The target is a four helix bundle protein from Bacillales.

Target sequence: MVKKKENIGNFRDLEVYRKALIFSNKIYRTVESYPSFERNNLVDQLRRASSSVYSNIAEGNANYYYRKEYDRLNTSIGSISECRAFLDMSVMQKYITKETYEYLDKEAEEIVKMLVGLMNRIERIEGEAS

Starting minibinder: SEESGEELVERFGGMFRLIESLLRSPNISEDFRRVLIRRLALLVAQIEDALRNRDLSPRDARRARTIAADVRRLREESRRRLS

A model of the two together, with the target as the first chain:
């Protein structure tokens, strides 16, 4: 049974949205120091993936159906996972320090946990008797 | 400080294994898969540049050539599976 939301809230009130936006801003700054040949490669890829995290959260939260929000949140998990993979490449290429990598990766992990928490809540809402 | 030839070749191998692992991951998007395939092409270019422009030991040069062959093979296989 597909459940509808009674009201569409303001996605800006979601803690995970705010953390994802802040994370994206940190990514934008971090990649400024990458070599110029990465401008259309890792720099662009990290910026796009990180922006996609918060934009999919907002899109899902604005959706009328809980199932659609669940799907958008899952897409955000994919985007943050891509960020983590590109950060792995970044530290391996020595574009960022191990300290910067660990800091950003920990923030990404926290965002994943928050996204999973929201998805689990939606599953409970949709799993309850109609 | 300056990266040794041995350290450089180990980094090439590490990058190959990372990309290979990501390509095997379930549910990666087609766009991300295309990005990973492009990263393989960049890795081959980096290895070839090292073979031309670094004074690698014979052992490290053999290792680099082996990694490049593996990278080329993975890239060819991955391109054939693009939808």
């Amino acid at each position: 049974m597909v459940k509808k939301k009674e009201n569409i809230g303001n996605f800006r009130d979601l803690e995970v949205y705010r953390k994802a936006l802040i994370f994206s801003n940190k990514i934008y700054r971090t990649v400024e120091s990458y070599p110029s040949f990465e401008r259309n490669n890792l720099v662009d890829q990290l910026r796009r993936a990180s922006s996609s995290v918060y934009s999919n959260i907002a899109e899902g939260n604005a959706n009328y159906y809980y199932r659609k929000e669940y799907d958008r949140l899952n897409t955000s998990i994919g985007s943050i996972s891509e960020c983590r993979a590109f950060l792995d490449m970044s530290v391996m290429q020595k574009y960022i320090t191990k300290e910067t990598y660990e800091y950003l990766d920990k923030e990404a992990e926290e965002i994943v946990k928050m996204l999973v928490g929201l998805m689990n809540r939606i599953e409970r809402i949709e799993g309850e008797a109609s | 400080s300056e990266e040794s030839g041995e350290e450089l070749v180990e980094r090439f191998g590490g990058m190959f294994r990372l990309i290979e692992s990501l390509l095997r991951s379930p549910n990666i998007s087609e766009d991300f898969r295309r990005v990973l395939i492009r990263r393989l092409a960049l890795l081959v270019a980096q290895i070839e540049d090292a073979l031309r422009n670094r004074d690698l030991s014979p052992r490290d040069a053999r290792r680099a050539r082996t990694i490049a062959a593996d990278v080329r093979r993975l890239r060819e296989e991955s391109r054939r599976r693009l939808s």

All structures here are computer models, and every effect on binding is predicted from them rather than measured.

## Trial 1: L18N and L22I

What do L18N and L22I do in the binder's first helix?

Prediction: They greatly destabilize the complex, so the starting design remains the incumbent. N18 hydrogen-bonds to target D88 but loses leucine's contact with target M89, while I22 still touches target A85. A polar group may be a poor trade beside methionine.

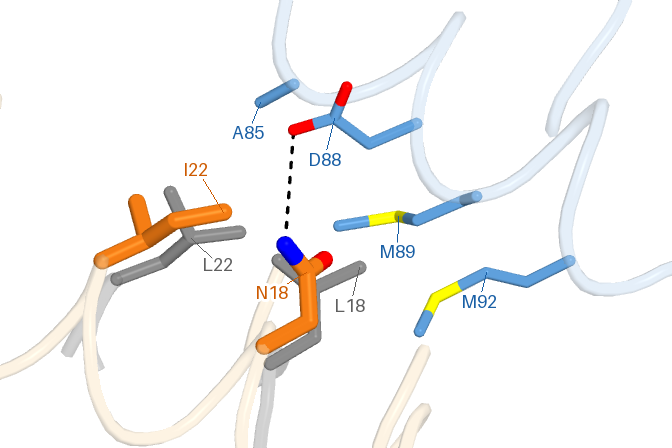
L18N and L22I, with old side chains gray, new ones orange, and target A85, D88, M89 and M92 blue. Throughout, dashed lines are the polar contacts of just the one model drawn; the discussion ignores those that don't recur across predictions.

## Trial 2: G14F and L22A

How does the same helix respond to G14F with L22A?

Prediction: The complex is strongly destabilized. Binder G14 only grazes target M92, and binder L22 rests on target A85. Phenylalanine might crowd one spot while alanine underfills the other, but the variant cannot be placed reliably.

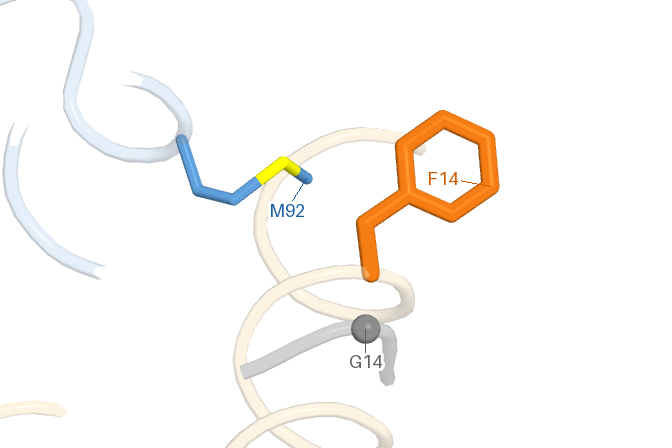
G14F beside target M92.

## Trial 3: F32S and V35L

What follows from F32S and V35L in the binder's second helix?

Prediction: The pair destabilizes the complex. S32 still touches target F86 and hydrogen-bonds to target Q45 and E82, while L35 adds contact with target N41. The new polar bonds may not repay the loss of an aromatic ring.

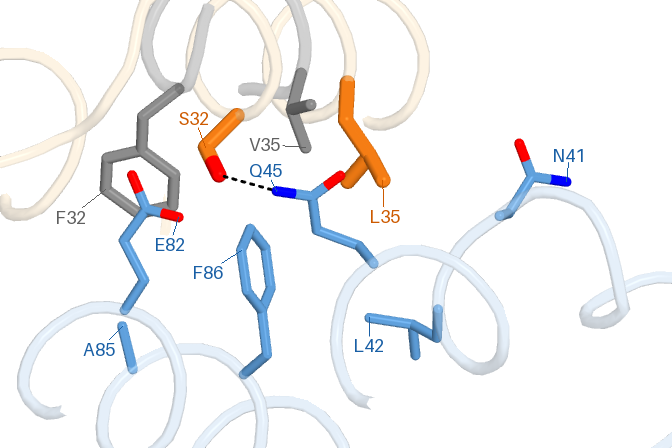
F32S and V35L with target N41, Q45, E82 and F86.

## Trial 4: R39N

What happens when R39N puts a short, neutral amide in the second helix?

Prediction: This mutation stabilizes the complex, and the variant becomes the incumbent. Arginine's salt bridge to target E38 and packing against target L42 and M89 give way to a hydrogen bond with target N41. The binder's own L42 also meets target N41. The shorter side chain may let the helix settle more comfortably.

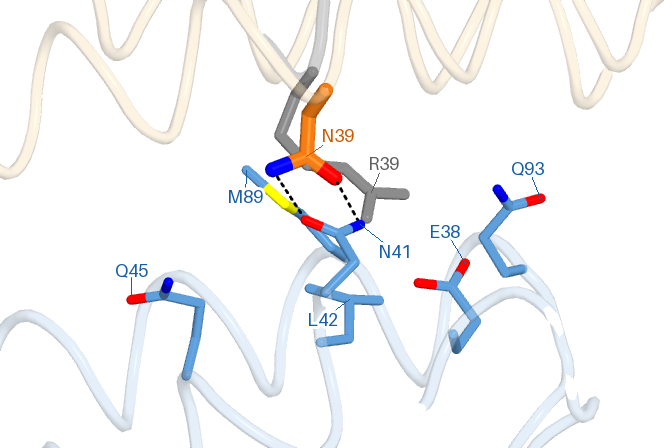
R39N among target E38, N41, L42 and M89.

## Trial 5: S29Y and N39R

What if S29Y, in the binder's loop, accompanies the reversal N39R?

Prediction: Together they destabilize the complex considerably. R39 recovers its salt bridge to target E38 at the expense of the bond to target N41, while Y29 only skims target G78 and E82. This agrees with trial 4, although tyrosine may share the blame.

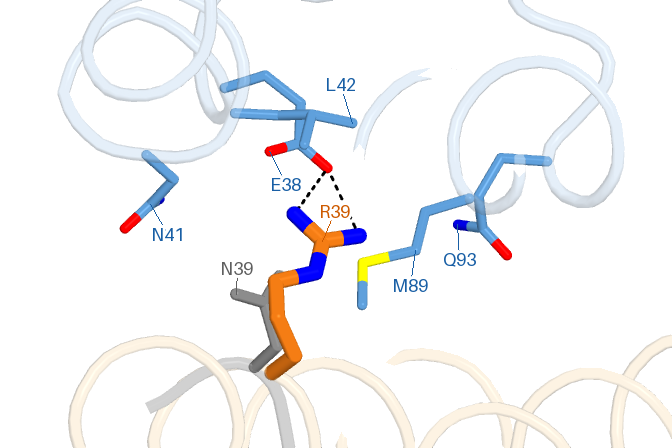
N39R near target E38, N41, L42 and M89.

## Trial 6: S29M and N39E

How do S29M and N39E fare at those same positions?

Prediction: They severely destabilize the complex, and no dependable binding arrangement emerges. Glutamate replaces the amide bonded to target N41 and might be repelled by target E38. The effect of methionine, replacing a serine that brushes target E82, is unknown.

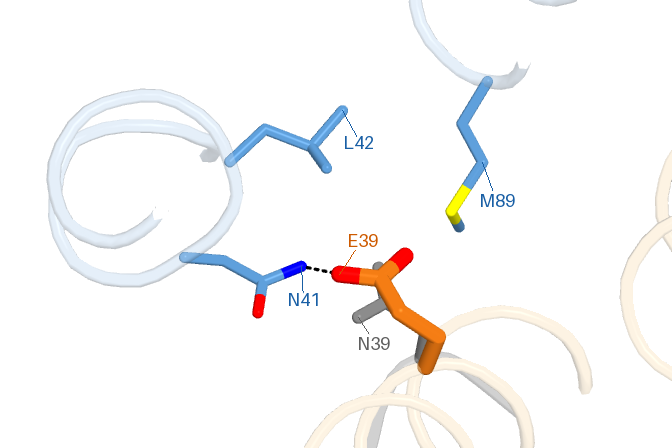
N39E with target N41, L42 and M89.

## Trial 7: R11E and L42D

What comes of adding an acid to each of the binder's first two helices through R11E and L42D?

Prediction: Strong destabilization follows, with the binder's placement uncertain. In the incumbent, R11 lies against target M92 and hydrogen-bonds to target Q93, while binder L42 touches target N41. Shorter, acidic side chains probably reproduce that packing poorly.

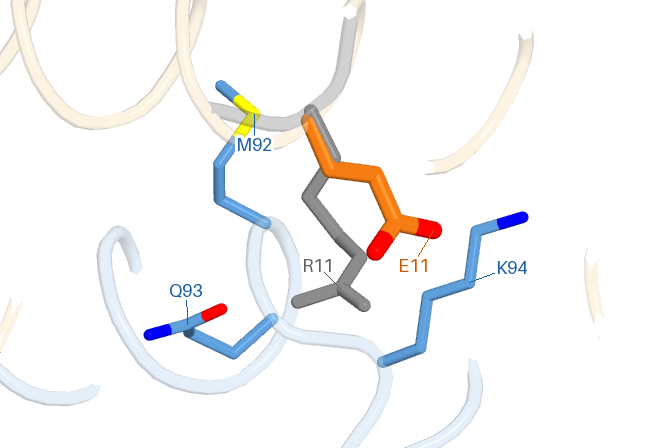
R11E, overlaid on the incumbent's pose, with target M92, Q93 and K94.

## Trial 8: S29H and R38V

Does stability shift with S29H in the loop and R38V in the second helix?

Prediction: The complex is greatly destabilized, and its geometry is unresolved. Binder S29 has only glancing contact with target E82, as does binder R38 with target N40, N41 and Q45. These light contacts do not explain so large an effect.

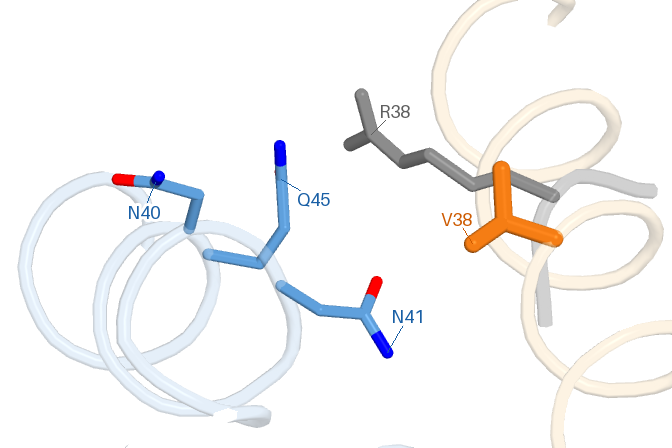
R38V beside target N40, N41 and Q45.

## Trial 9: M15L and Q46E

What is the effect of M15L in the first helix with Q46E in the second?

Prediction: These mutations sharply destabilize the complex. L15 keeps contact with target M92 and Q93 but loses target M89. E46 gives up both the packing against target F37 and the hydrogen bond to target Q93. Methionine's reach, glutamine's neutral amide, or both may matter.

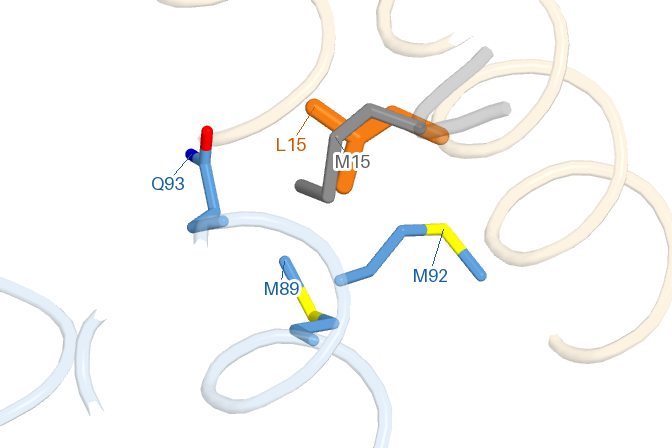
M15L with target M89, M92 and Q93.

## Trial 10: F32P

How does F32P, early in the second helix, play out?

Prediction: On its own, it greatly destabilizes the complex. Phenylalanine spans target E82, A85 and F86, whereas proline misses A85. Proline also lacks a backbone NH and may distort the helix, which could explain why distant binder R11 loses its hold on target Q93.

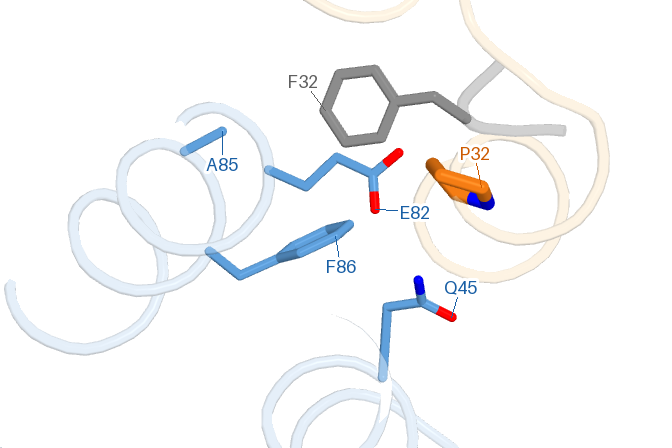
F32P with target Q45, E82, A85 and F86.

## Trial 11: R11Y and Q46W

What if R11Y and Q46W bring aromatic rings to the first and second helices?

Prediction: The pair heavily destabilizes the complex, leaving no trustworthy model of the interface. Both original residues hydrogen-bond to target Q93, and rigid, bulky rings may be unable to match their geometry.

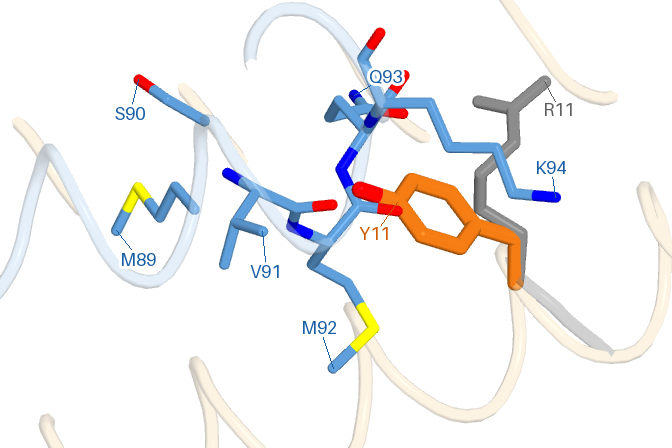
R11Y, superimposed on the incumbent's pose, near target M89, M92, Q93 and K94.

## Trial 12: V35A and L42V

What results when V35A and L42V shorten two side chains on the binder's second helix?

Prediction: They greatly stabilize the complex and join R39N in the incumbent. A35 retains packing against target Q45 and F86 and adds a backbone hydrogen bond to that glutamine. V42 touches target F37 as well as N41, and binder S29 regains a hydrogen bond to target E82. Smaller side chains may allow a closer fit, though neither mutation can be credited separately.

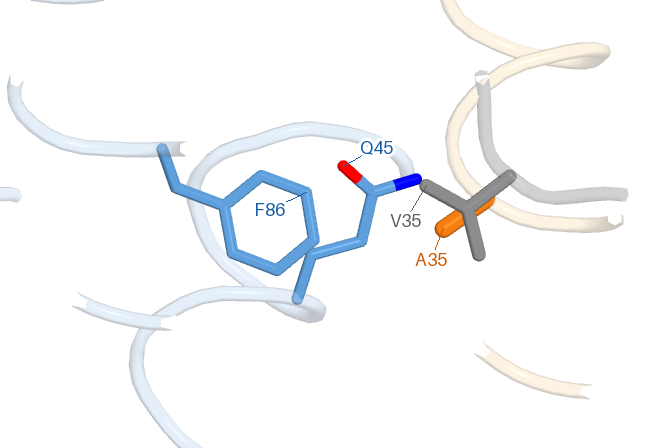
V35A beside target Q45 and F86.

## Trial 13: A35G and N39H

Where do A35G and N39H, a helical turn apart, take the design?

Prediction: They strongly destabilize the complex. G35 loses contact with target F86 and the backbone bond to target Q45. H39 preserves hydrogen bonds to target N41 and Q45 and adds packing. Glycine's lost contacts and flexibility are plausible causes, but histidine's bulk may contribute.

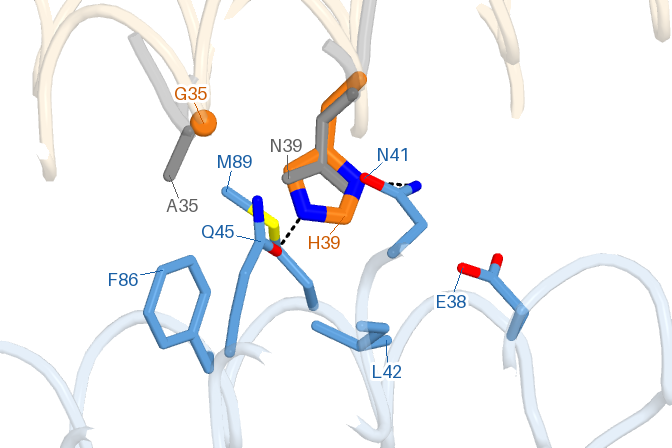
A35G and N39H among target N41, L42, Q45, F86 and M89.

## Trial 14: E3D and F32L

How about E3D near the binder's amino terminus, with F32L in the second helix?

Prediction: This combination destabilizes the complex. D3 maintains the salt bridge to target K94, but L32 loses target A85. Like charges also approach, with binder D31 near target E82 and binder R11 near target K94. Reduced packing and repulsion may both count.

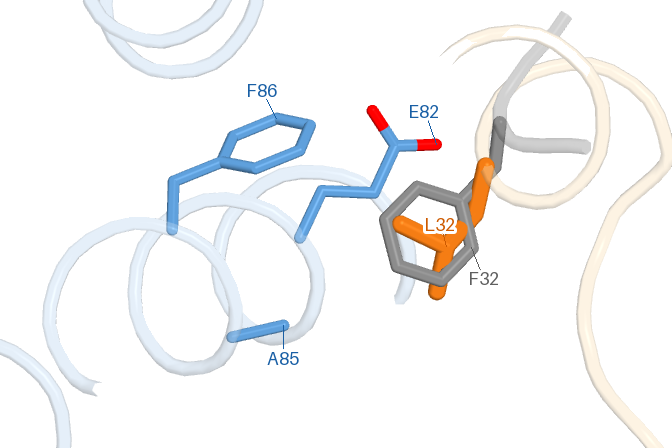
F32L with target E82, A85 and F86.

## Trial 15: A35Y and Q46Y

What do two tyrosines, A35Y and Q46Y, do on the second helix?

Prediction: The complex is severely destabilized, and the binder has no clear position. Tyrosine may be too large where alanine meets target Q45 and F86. At binder position 46, it could disrupt glutamine's contacts with target F37 and Q93.

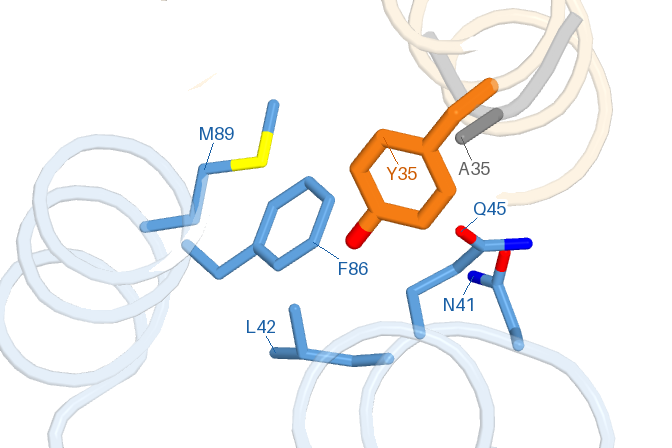
A35Y among target N41, L42, Q45, F86 and M89.

## Trial 16: I19Q and F32V

What happens with I19Q in the first helix and F32V in the second?

Prediction: They destabilize the complex by a wide margin, and the new contacts cannot be established. Binder I19 only brushes target M89, but a polar replacement might disturb the binder's own packing. Valine probably cannot cover target E82, A85 and F86 as phenylalanine does.

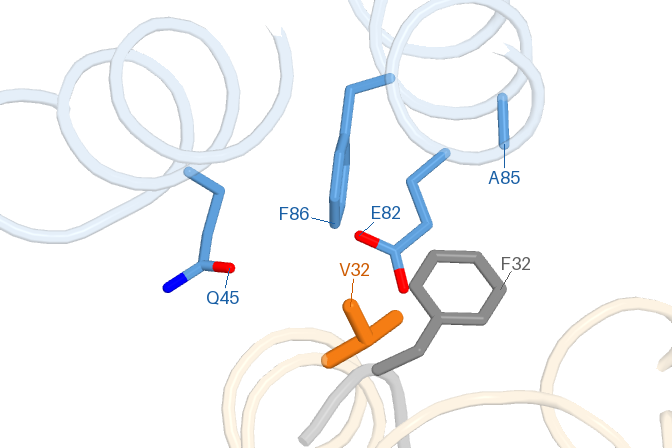
F32V with target Q45, E82, A85 and F86.

## The resulting design

The best design overall carries V35A, R39N and L42V, which together are predicted to stabilize the complex greatly relative to the start. Its interface is modelled with confidence.

Final sequence: SEESGEELVERFGGMFRLIESLLRSPNISEDFRRALIRNLAVLVAQIEDALRNRDLSPRDARRARTIAADVRRLREESRRRLS

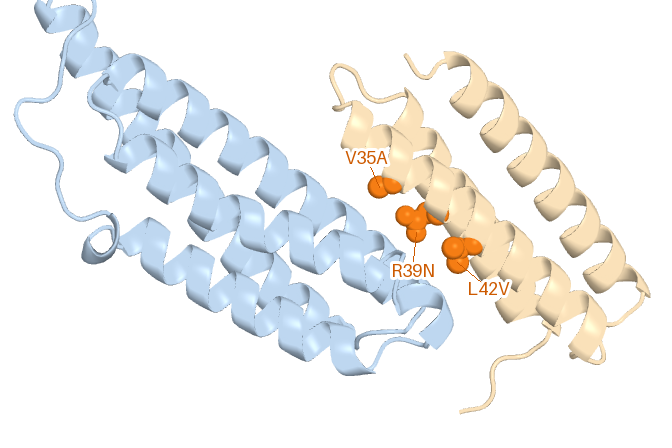
The whole final complex, with the target pale blue, the binder pale orange, and the V35A, R39N and L42V side chains as orange spheres.

On the binder's first helix, the predictions favor nonpolar M15, L18 and L22 over the target patch formed by A85, M89 and M92. On the second, they favor aromatic F32 across target E82, A85 and F86, followed by compact residues: A35 against target Q45 and F86, N39 hydrogen-bonding to target N41 and Q45, and V42 against target F37 and N41. Around these, binder R11 and Q46 hydrogen-bond to target Q93, binder S29 to target E82, and binder R38 to the backbone of target N40, while binder E3 pairs with target K94.

The predictions disfavor proline at binder position 32 and prefer asparagine to arginine at 39, despite arginine's salt bridge. Less certainly, because these mutations come in pairs, they argue against other small replacements for F32, glycine or bulky residues at 35, a polar residue at 18, larger residues at 29, and acids or aromatic rings at 11 and 46.